# A nanobody on a mixed strand-and-helix surface

The surface covered here is a mixed one: a strand with exposed backbone, two helical stretches carrying both greasy and charged side chains, and several arginines close by. It belongs to UPF0235 protein I41_22830 from Pirellulales, and the sequence shown may be one domain of it. The binder is a nanobody of 120 residues, numbered sequentially along the chain. All structures and outcomes here are computed, not measured, and the predicted effects on binding may be mistaken.

Target sequence: MTPLESHPQGAVIRVKARPGARRNALAGHHDGALRVDVTAAPEKGKANDAIIVLLAKSFGIAKSSIELISSPANPQKRFLLAGVDLAAVEKRLSELL

Starting nanobody sequence: QVQLQESGGGLVQAGGSLRLSCAASGRTSSINLMAWFRQTPGKEREFVAAIIWNLDILLYADSVKGRLTISRGNAKNTVSLQMNVLKPDDTAVYYCAASEGDFTRNPEYWGQGTQVTVSS

The predicted pose of the binder on its target:
């Protein structure tokens, strides 16, 4: 099951994060979520901001195009990738993982 | 024109740790990705972990589950794989690989491999 799904404004990616990790990483995807390690502390917003930076780098899009659309405290995070083509981001994810 | 040399393999008891190292030599300036793969007899080689230099991103296979950690080595053009809480299922030949691109599929350069054996 892919962590990506279509959205009227682009695509949504589901993320399961581990804050406080030693290095930023994409750690595979399983059960419909991309596993992400970030060095940022689990404090409100810091981990979410780090995930946005990592996603922007990974997909080659602007940070301003990425928005957390689930509750900030929810460990099952959903990020909108605005203005993207779903097929292109799916292809990029398969190149990385 | 790029040569990769693995080291650090060996025999270890279950629950133990090993640290593998890989050094690249030759025309290394174009290398953008270095990675670890592993292969058990009779099975296809499987991706373990990678670093993409220009993006400063680490990648891990889902199966790694945090027990294997890739990092930059102390020396230039060196990566290492820290292997913790090893299980007999981790027994494999571990290969270093490198690529000029940022794809983990079909790296251009491969090392000879180093054997890791985890005994119960």
């Amino acid at each position: 099951m892919t962590p990506l799904e279509s959205h009227p404004q682009g695509a949504v990616i589901r993320v399961k994060a581990r804050p406080g990790a030693r290095r930023n990483a994409l750690a595979g995807h399983h059960d419909g979520a991309l596993r992400v390690d970030v060095t940022a502390a689990p404090e409100k917003g810091k981990a979410n901001d780090a995930i946005i930076v990592l996603l922007a780098k990974s997909f080659g899009i602007a940070k301003s195009s990425i928005e957390l659309i689930s509750s900030p405290a929810n460990p099952q995070k959903r990020f909108l990738l605005a203005g993207v083509d779903l097929a292109a981001v799916e292809k990029r994810l398969s190149e990385l993982l | 024109q790029v040569q990769l040399q693995e080291s650090g393999g060996g025999l270890v008891q279950a629950g133990g740790s090993l640290r593998l190292s890989c050094a690249a030599s030759g025309r290394t300036s174009s290398i953008n990705l270095m990675a670890w793969f592993r292969q058990t007899p009779g099975k296809e080689r499987e991706f373990v972990a990678a670093i993409i230099w220009n993006l400063d991103i680490l990648l891990y296979a889902d199966s790694v589950k945090g027990r294997l950690t890739i990092s930059r080595g102390n020396a230039k053009n060196t990566v290492s794989l820290q292997m913790n809480v090893l299980k007999p299922d981790d027994t494999a030949v571990y290969y270093c690989a490198a690529s000029e691109g940022d794809f983990t599929r079909n790296p251009e350069y491969w090392g000879q491999g180093t054997q890791v054996t985890v005994s119960s």

The nanobody's second binding loop, CDR2, runs along the target strand. Its L58 pairs backbone to backbone with the target's L26 and rests on R23 and A25, while L59 sits against L26 and L96. I57 lies on L54 and K57 of a helix, and the backbone of L55 hydrogen-bonds to K57. Just beyond the loop, Y60 continues the strand pairing and D62 forms a salt bridge with the target's R35. The third loop, CDR3, meets the other helix: D102 pairs with R92, F103 lies on E95, T104 bonds backbone to backbone with E95, and the side chain of R105 reaches the backbone of S94.

## 1. R105K

This design replaces R105 in CDR3, whose side chain hydrogen-bonds to the backbone of the target's S94. Lysine keeps the positive charge. Binding with R105K worsens, the model predicts, and the parent sequence stays as it was. No reliable pose emerges for K105. Lysine has fewer hydrogen-bonding groups than arginine, which may make the contact harder to keep in this setting.

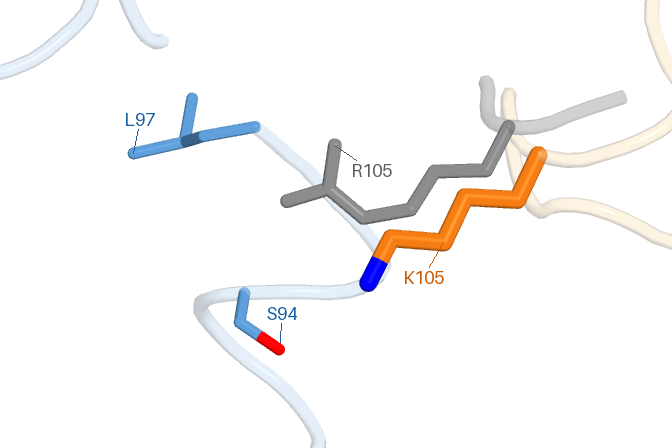
R105K in close-up, with the old side chain in gray, the new one in orange and the target's S94 and L97 in blue. Dashes in these pictures mark polar contacts in a single prediction; a bond that most other predictions lack is treated as absent in the text.

## 2. D56Y and D102Y

Two loops change together. D56 in CDR2 makes only slight contact with the target's K57, whereas D102 in CDR3 forms a salt bridge with R92. By the model's reckoning, the D56Y, D102Y variant is a far weaker binder than the parent sequence, which is retained. Neither tyrosine settles into a dependable position. The likeliest reason is that tyrosine has no negative charge to offer R92, although the pair does not separate the two effects.

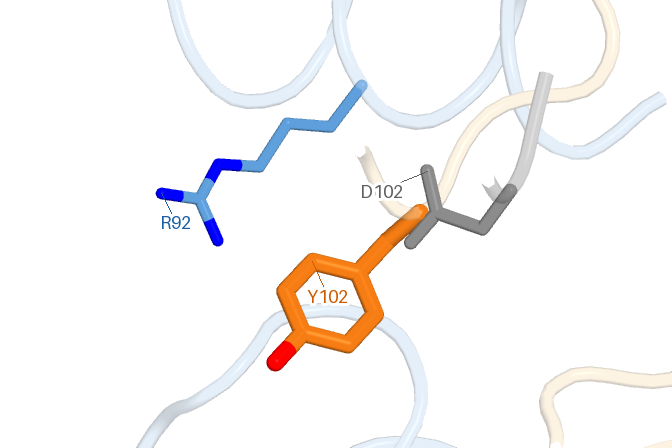
D102Y in close-up, with the target's R92.

## 3. I57Q and T104L

I57 in CDR2 lies against the target's L54 and K57; T104 in CDR3 bonds backbone to backbone with E95. The mutations put a polar amide at the first position and a greasy side chain at the second. Binding after I57Q and T104L is far weaker, according to the prediction, and the parent sequence remains. The model gives no trustworthy placement for either residue. Glutamine may suit the greasy contact with L54 poorly, but T104L could equally be at fault.

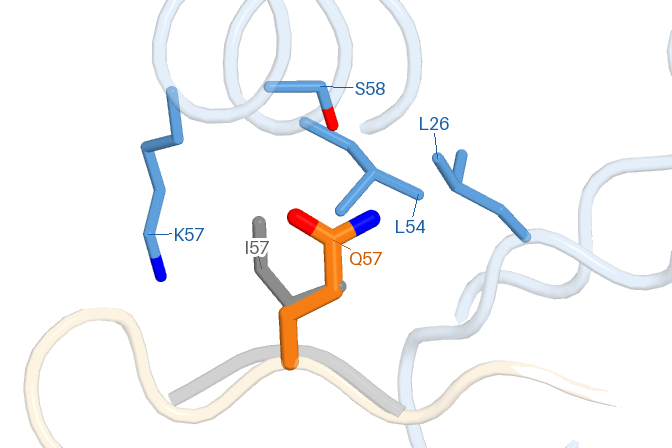
I57Q laid onto the earlier design's pose, with the target's L26, L54, K57 and S58.

## 4. L55Q and R105Q

L55 in CDR2 touches the target's K57 through its backbone, and R105 reaches the backbone of S94 through its side chain. Both become glutamine. What L55Q and R105Q do to predicted binding is weaken it greatly, so the parent sequence is kept. The new contacts cannot be read with any certainty. Glutamine is shorter than arginine and uncharged, which may cost the CDR3 contact; the share owed to L55Q is unknown.

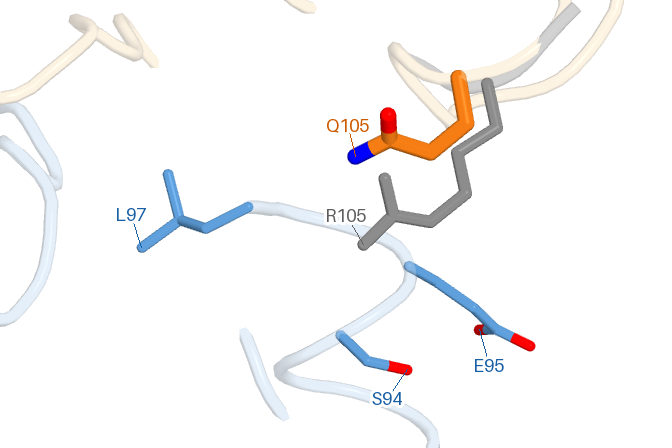
R105Q laid onto the earlier design's pose, with the target's S94, E95 and L97.

## 5. I57Y and F103E

I57 again lies on the target's L54 and K57, and F103 in CDR3 lies on E95. The mutations place a large aromatic ring at 57 and an acid at 103. Binding with I57Y and F103E worsens sharply in the prediction, and the parent sequence stands. The modelled position of both side chains is too uncertain to interpret. One plausible cause is repulsion between the new glutamate and the target's E95, though I57Y is not cleared of blame.

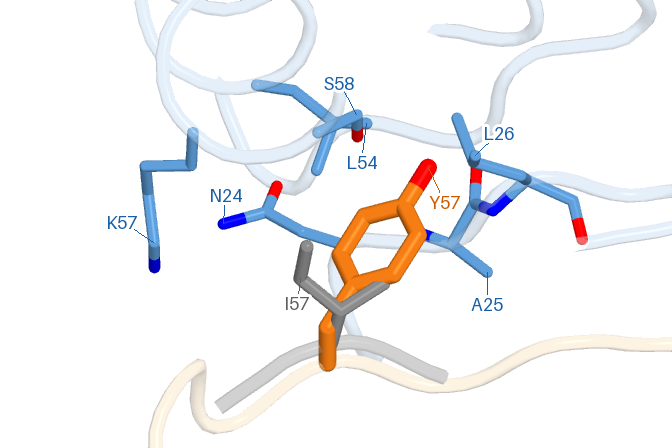
I57Y laid onto the earlier design's pose, with the target's N24, A25, L26, L54, K57 and S58.

## 6. L58I and R105S

L58 in CDR2 rests on the target's R23 and A25 and pairs with L26 through its backbone. L58I keeps a greasy side chain of the same size but different branching. R105S, by contrast, cuts a long charged side chain down to a small hydroxyl. By the model's reckoning, the L58I, R105S variant is a far weaker binder than the parent sequence, which continues unchanged. No clear interface is available for comparison. Serine is probably too short to replace arginine's reach to S94, but the two mutations are not tested apart here.

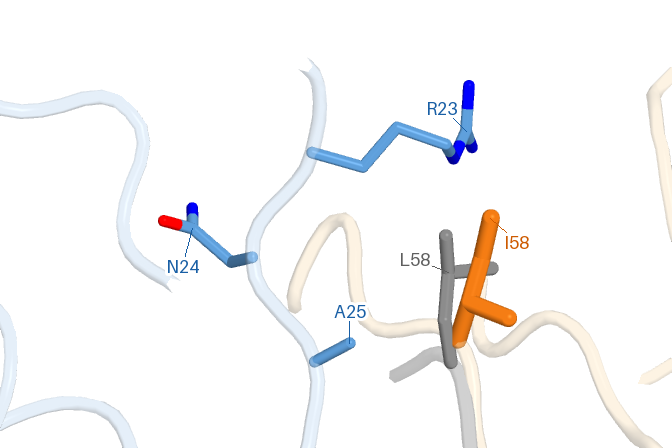
L58I in close-up, with the target's R23, N24 and A25.

## 7. R105L

Here R105 changes alone. Its hydrogen bond to the backbone of the target's S94 depends on a polar side chain, and leucine is entirely greasy. Binding after R105L is far weaker, the model suggests, and the parent sequence is not replaced. L105 has no well-defined pose. Since nothing else changes, the predicted loss belongs to this position, and leucine's inability to hydrogen-bond through its side chain is a reasonable explanation.

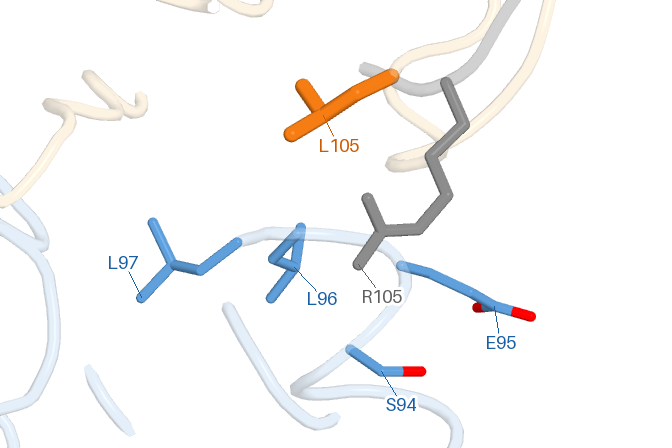
R105L laid onto the earlier design's pose, with the target's S94, E95, L96 and L97.

## 8. I57V and R105K

I57V trims one carbon from the side chain lying on the target's L54 and K57, and R105K returns to the position that contacts S94. What I57V and R105K do to binding is weaken it, as predicted, and the parent sequence holds its place. The model again offers no firm contacts for either residue. R105K was also predicted to be harmful alone in this parent sequence, so the result need not count against valine.

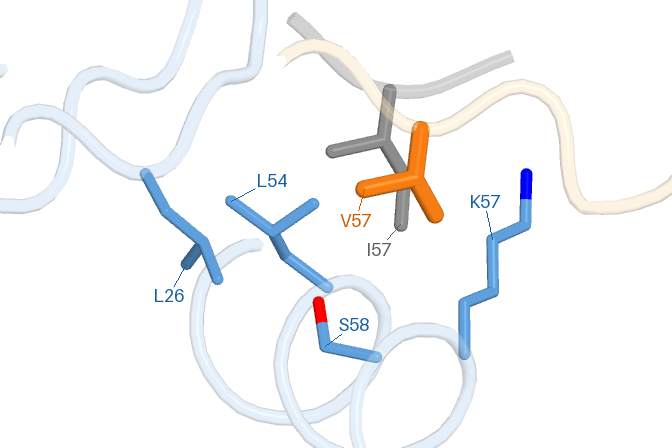
I57V in close-up, with the target's L26, L54, K57 and S58.

## 9. F103N

F103 in CDR3 lays an aromatic ring against the target's E95. The mutation substitutes a smaller, polar amide. Binding with F103N improves greatly in the prediction, and the mutation is carried forward into a new parent sequence. N103 still lies against E95, so the contact partner is unchanged. A compact polar side chain probably suits a charged glutamate better than a greasy ring does.

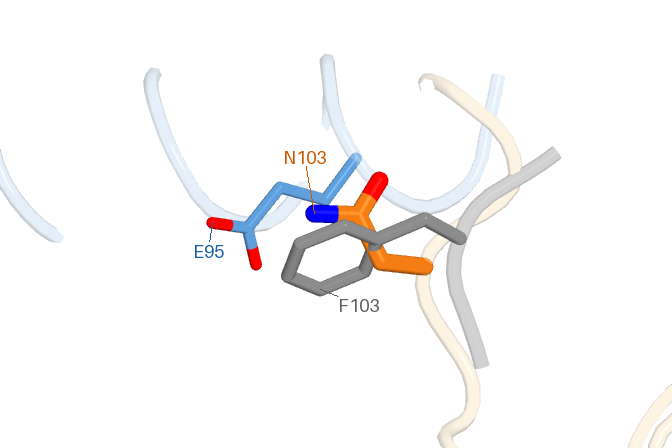
F103N in close-up, with the target's E95.

## 10. D102E and R105K

In the parent sequence, now with N103, D102 forms its salt bridge with the target's R92 and R105 reaches the backbone of S94. D102E lengthens the acid; R105K keeps the positive charge. By the model's reckoning, the D102E, R105K variant is a stronger binder than the parent sequence, and both mutations are carried forward. E102 keeps the salt bridge, while the K105 side chain reaches the backbone of both S94 and L97. Elsewhere, the backbone of D56 gains a hydrogen bond to K57, and the side chain of T104 gains one to the backbone of L96. The added hydrogen bonds may explain the gain. Lysine at 105 thus seems to depend on its surroundings, and the separate contribution of D102E is unknown.

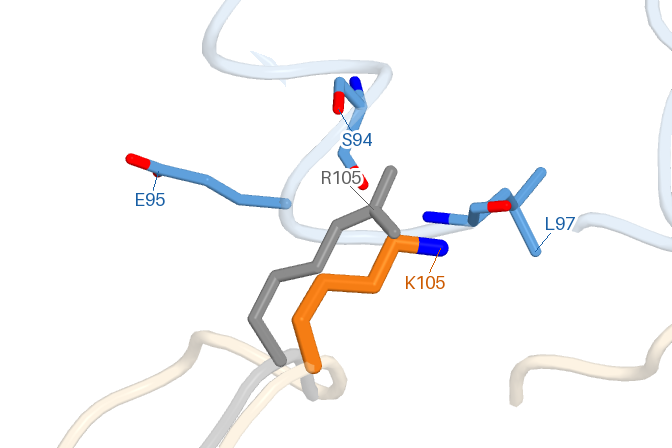
R105K in close-up, with the target's S94, E95 and L97.

## 11. I57T and L59D

In this parent sequence I57 lies on the target's K57 and S58, and L59 sits among L26, L96 and L97. The mutations make the first side chain more polar and the second negatively charged. Binding after I57T and L59D is far weaker by prediction, and the parent sequence is retained. Neither replacement has a pose worth interpreting. An aspartate facing three leucines is the more obvious misfit, though I57T may contribute.

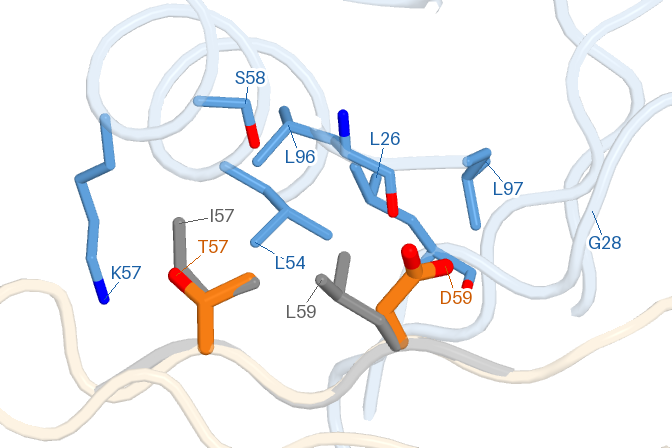
L59D and I57T laid onto the earlier design's pose, with the target's L26, G28, L54, K57, S58, L96 and L97.

## 12. L55R and N103S

L55 bonds to the target's K57 through its backbone, and N103 lies against E95. L55R introduces a long positive side chain, and N103S a shorter polar one. What L55R and N103S do to modelled binding is weaken it severely, so the parent sequence does not change. The resulting contacts are left unresolved. Arginine may be repelled by the like charge of K57, but the loss cannot be divided between the two positions.

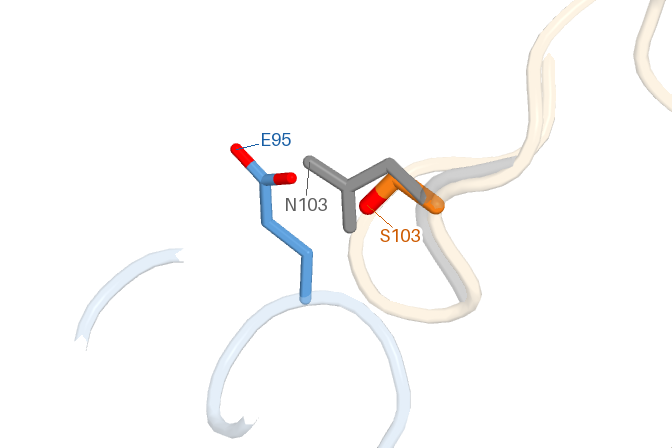
N103S laid onto the earlier design's pose, with the target's E95.

## 13. I57V and P107I

I57 lies on the target's K57 and S58, while P107, in CDR3, has no lasting contact with the target. Both become branched greasy residues. Binding with I57V and P107I improves, the model predicts, and both mutations are carried forward. V57 now lies on L54 and K57, I107 still has no lasting contact, and T104 no longer packs against L96. These mixed changes do not clearly explain the gain, nor do they show which mutation supplies it.

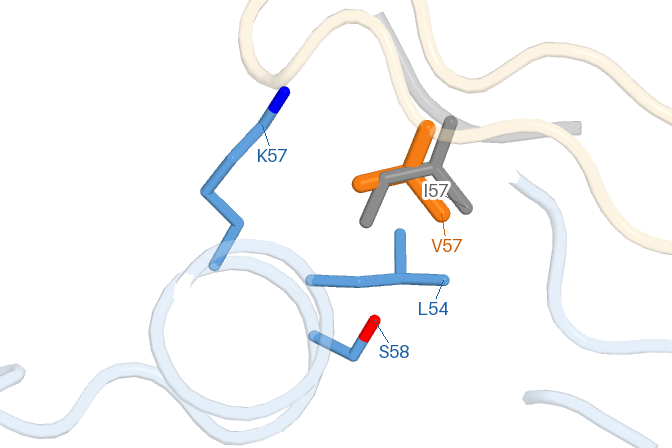
I57V in close-up, with the target's L54, K57 and S58.

## 14. N103Y

This design returns an aromatic ring to position 103, where N103 lies against the target's E95. By the model's reckoning, the N103Y variant is a far weaker binder than the parent sequence, which stays in place. Y103 still touches E95, but the side chain of T104 loses its hydrogen bond to the backbone of L96. The bulk of tyrosine may disturb its neighbor.

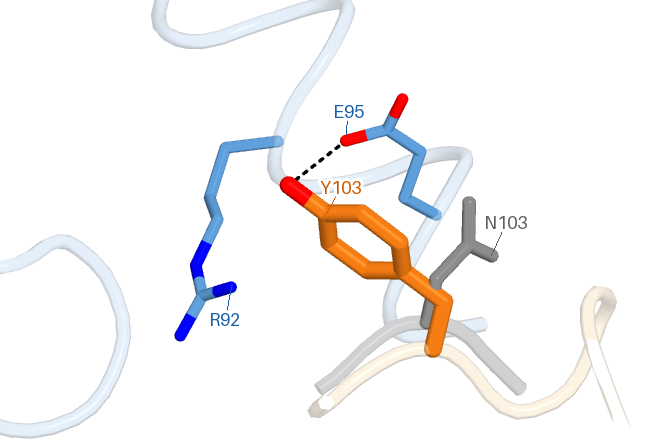
N103Y in close-up, with the target's R92 and E95.

## 15. D56E and L58I

The backbone of D56 hydrogen-bonds to the target's K57, and L58 rests on R23 and A25 while pairing with L26. D56E preserves the charge, and L58I the greasy character. Binding after D56E and L58I is about the same in the prediction, and the parent sequence is kept. Every contact at the two positions survives, as might be expected from such conservative replacements.

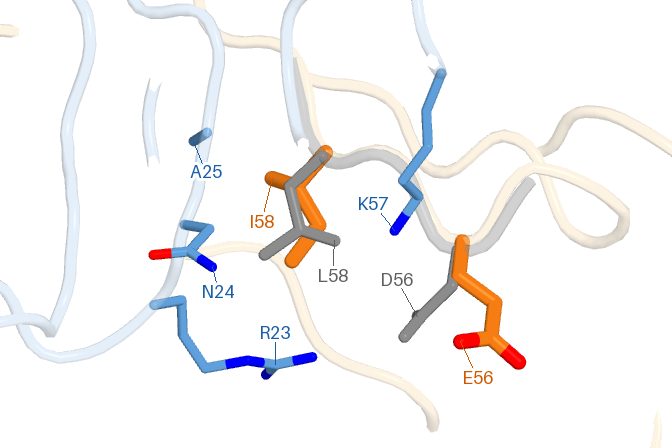
L58I and D56E in close-up, with the target's R23, N24, A25 and K57.

## 16. D56E and N103F

D56E appears again, now beside N103F, which restores a phenylalanine against the target's E95. What D56E and N103F do to predicted binding is weaken it greatly, and the parent sequence stands. E56 keeps its backbone bond to K57 and F103 still lies on E95, but the side chain of T104 loses its hydrogen bonds to the backbone of E95 and L96. The large, greasy ring is the likelier cause, since D56E sits in a variant predicted to bind about as well as its parent.

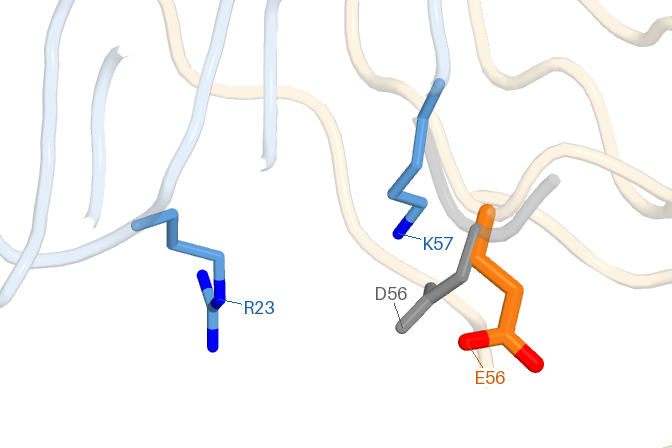
D56E in close-up, with the target's R23 and K57.

## The best design and what this target wants

The best design is the parent sequence established with I57V and P107I. It also carries F103N, D102E and R105K, and is predicted to bind far better than the starting nanobody.

Best nanobody sequence: QVQLQESGGGLVQAGGSLRLSCAASGRTSSINLMAWFRQTPGKEREFVAAIIWNLDVLLYADSVKGRLTISRGNAKNTVSLQMNVLKPDDTAVYYCAASEGENTKNIEYWGQGTQVTVSS

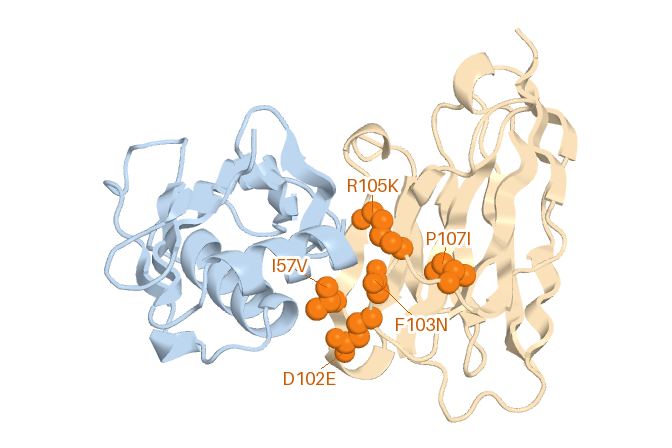
The whole complex, with the target in pale blue, the nanobody in pale orange and the side chains that differ from the start as orange spheres.

The predictions favor a CDR2 that stays greasy where it meets the strand and the neighboring helices. Position 58 accepts leucine or isoleucine, and position 59 appears to need a greasy residue among L26, L96 and L97. Valine serves well at 57, whereas glutamine, tyrosine and threonine appear only in weakened pairs. At 55, glutamine and arginine also fail only in company, so the warning against them is tentative.

In CDR3, an acid at 102 suits R92. Position 103 favors compact, polar asparagine against E95; aromatic rings are best avoided, and an added acid looks risky. Position 105 wants a long, positively charged side chain that can hydrogen-bond to the target's backbone. Leucine is a poor choice there, and whether lysine serves depends on the residues around it. Y60 and D62 keep their contacts with the strand and with R35 throughout the best design, but neither is tested by mutation.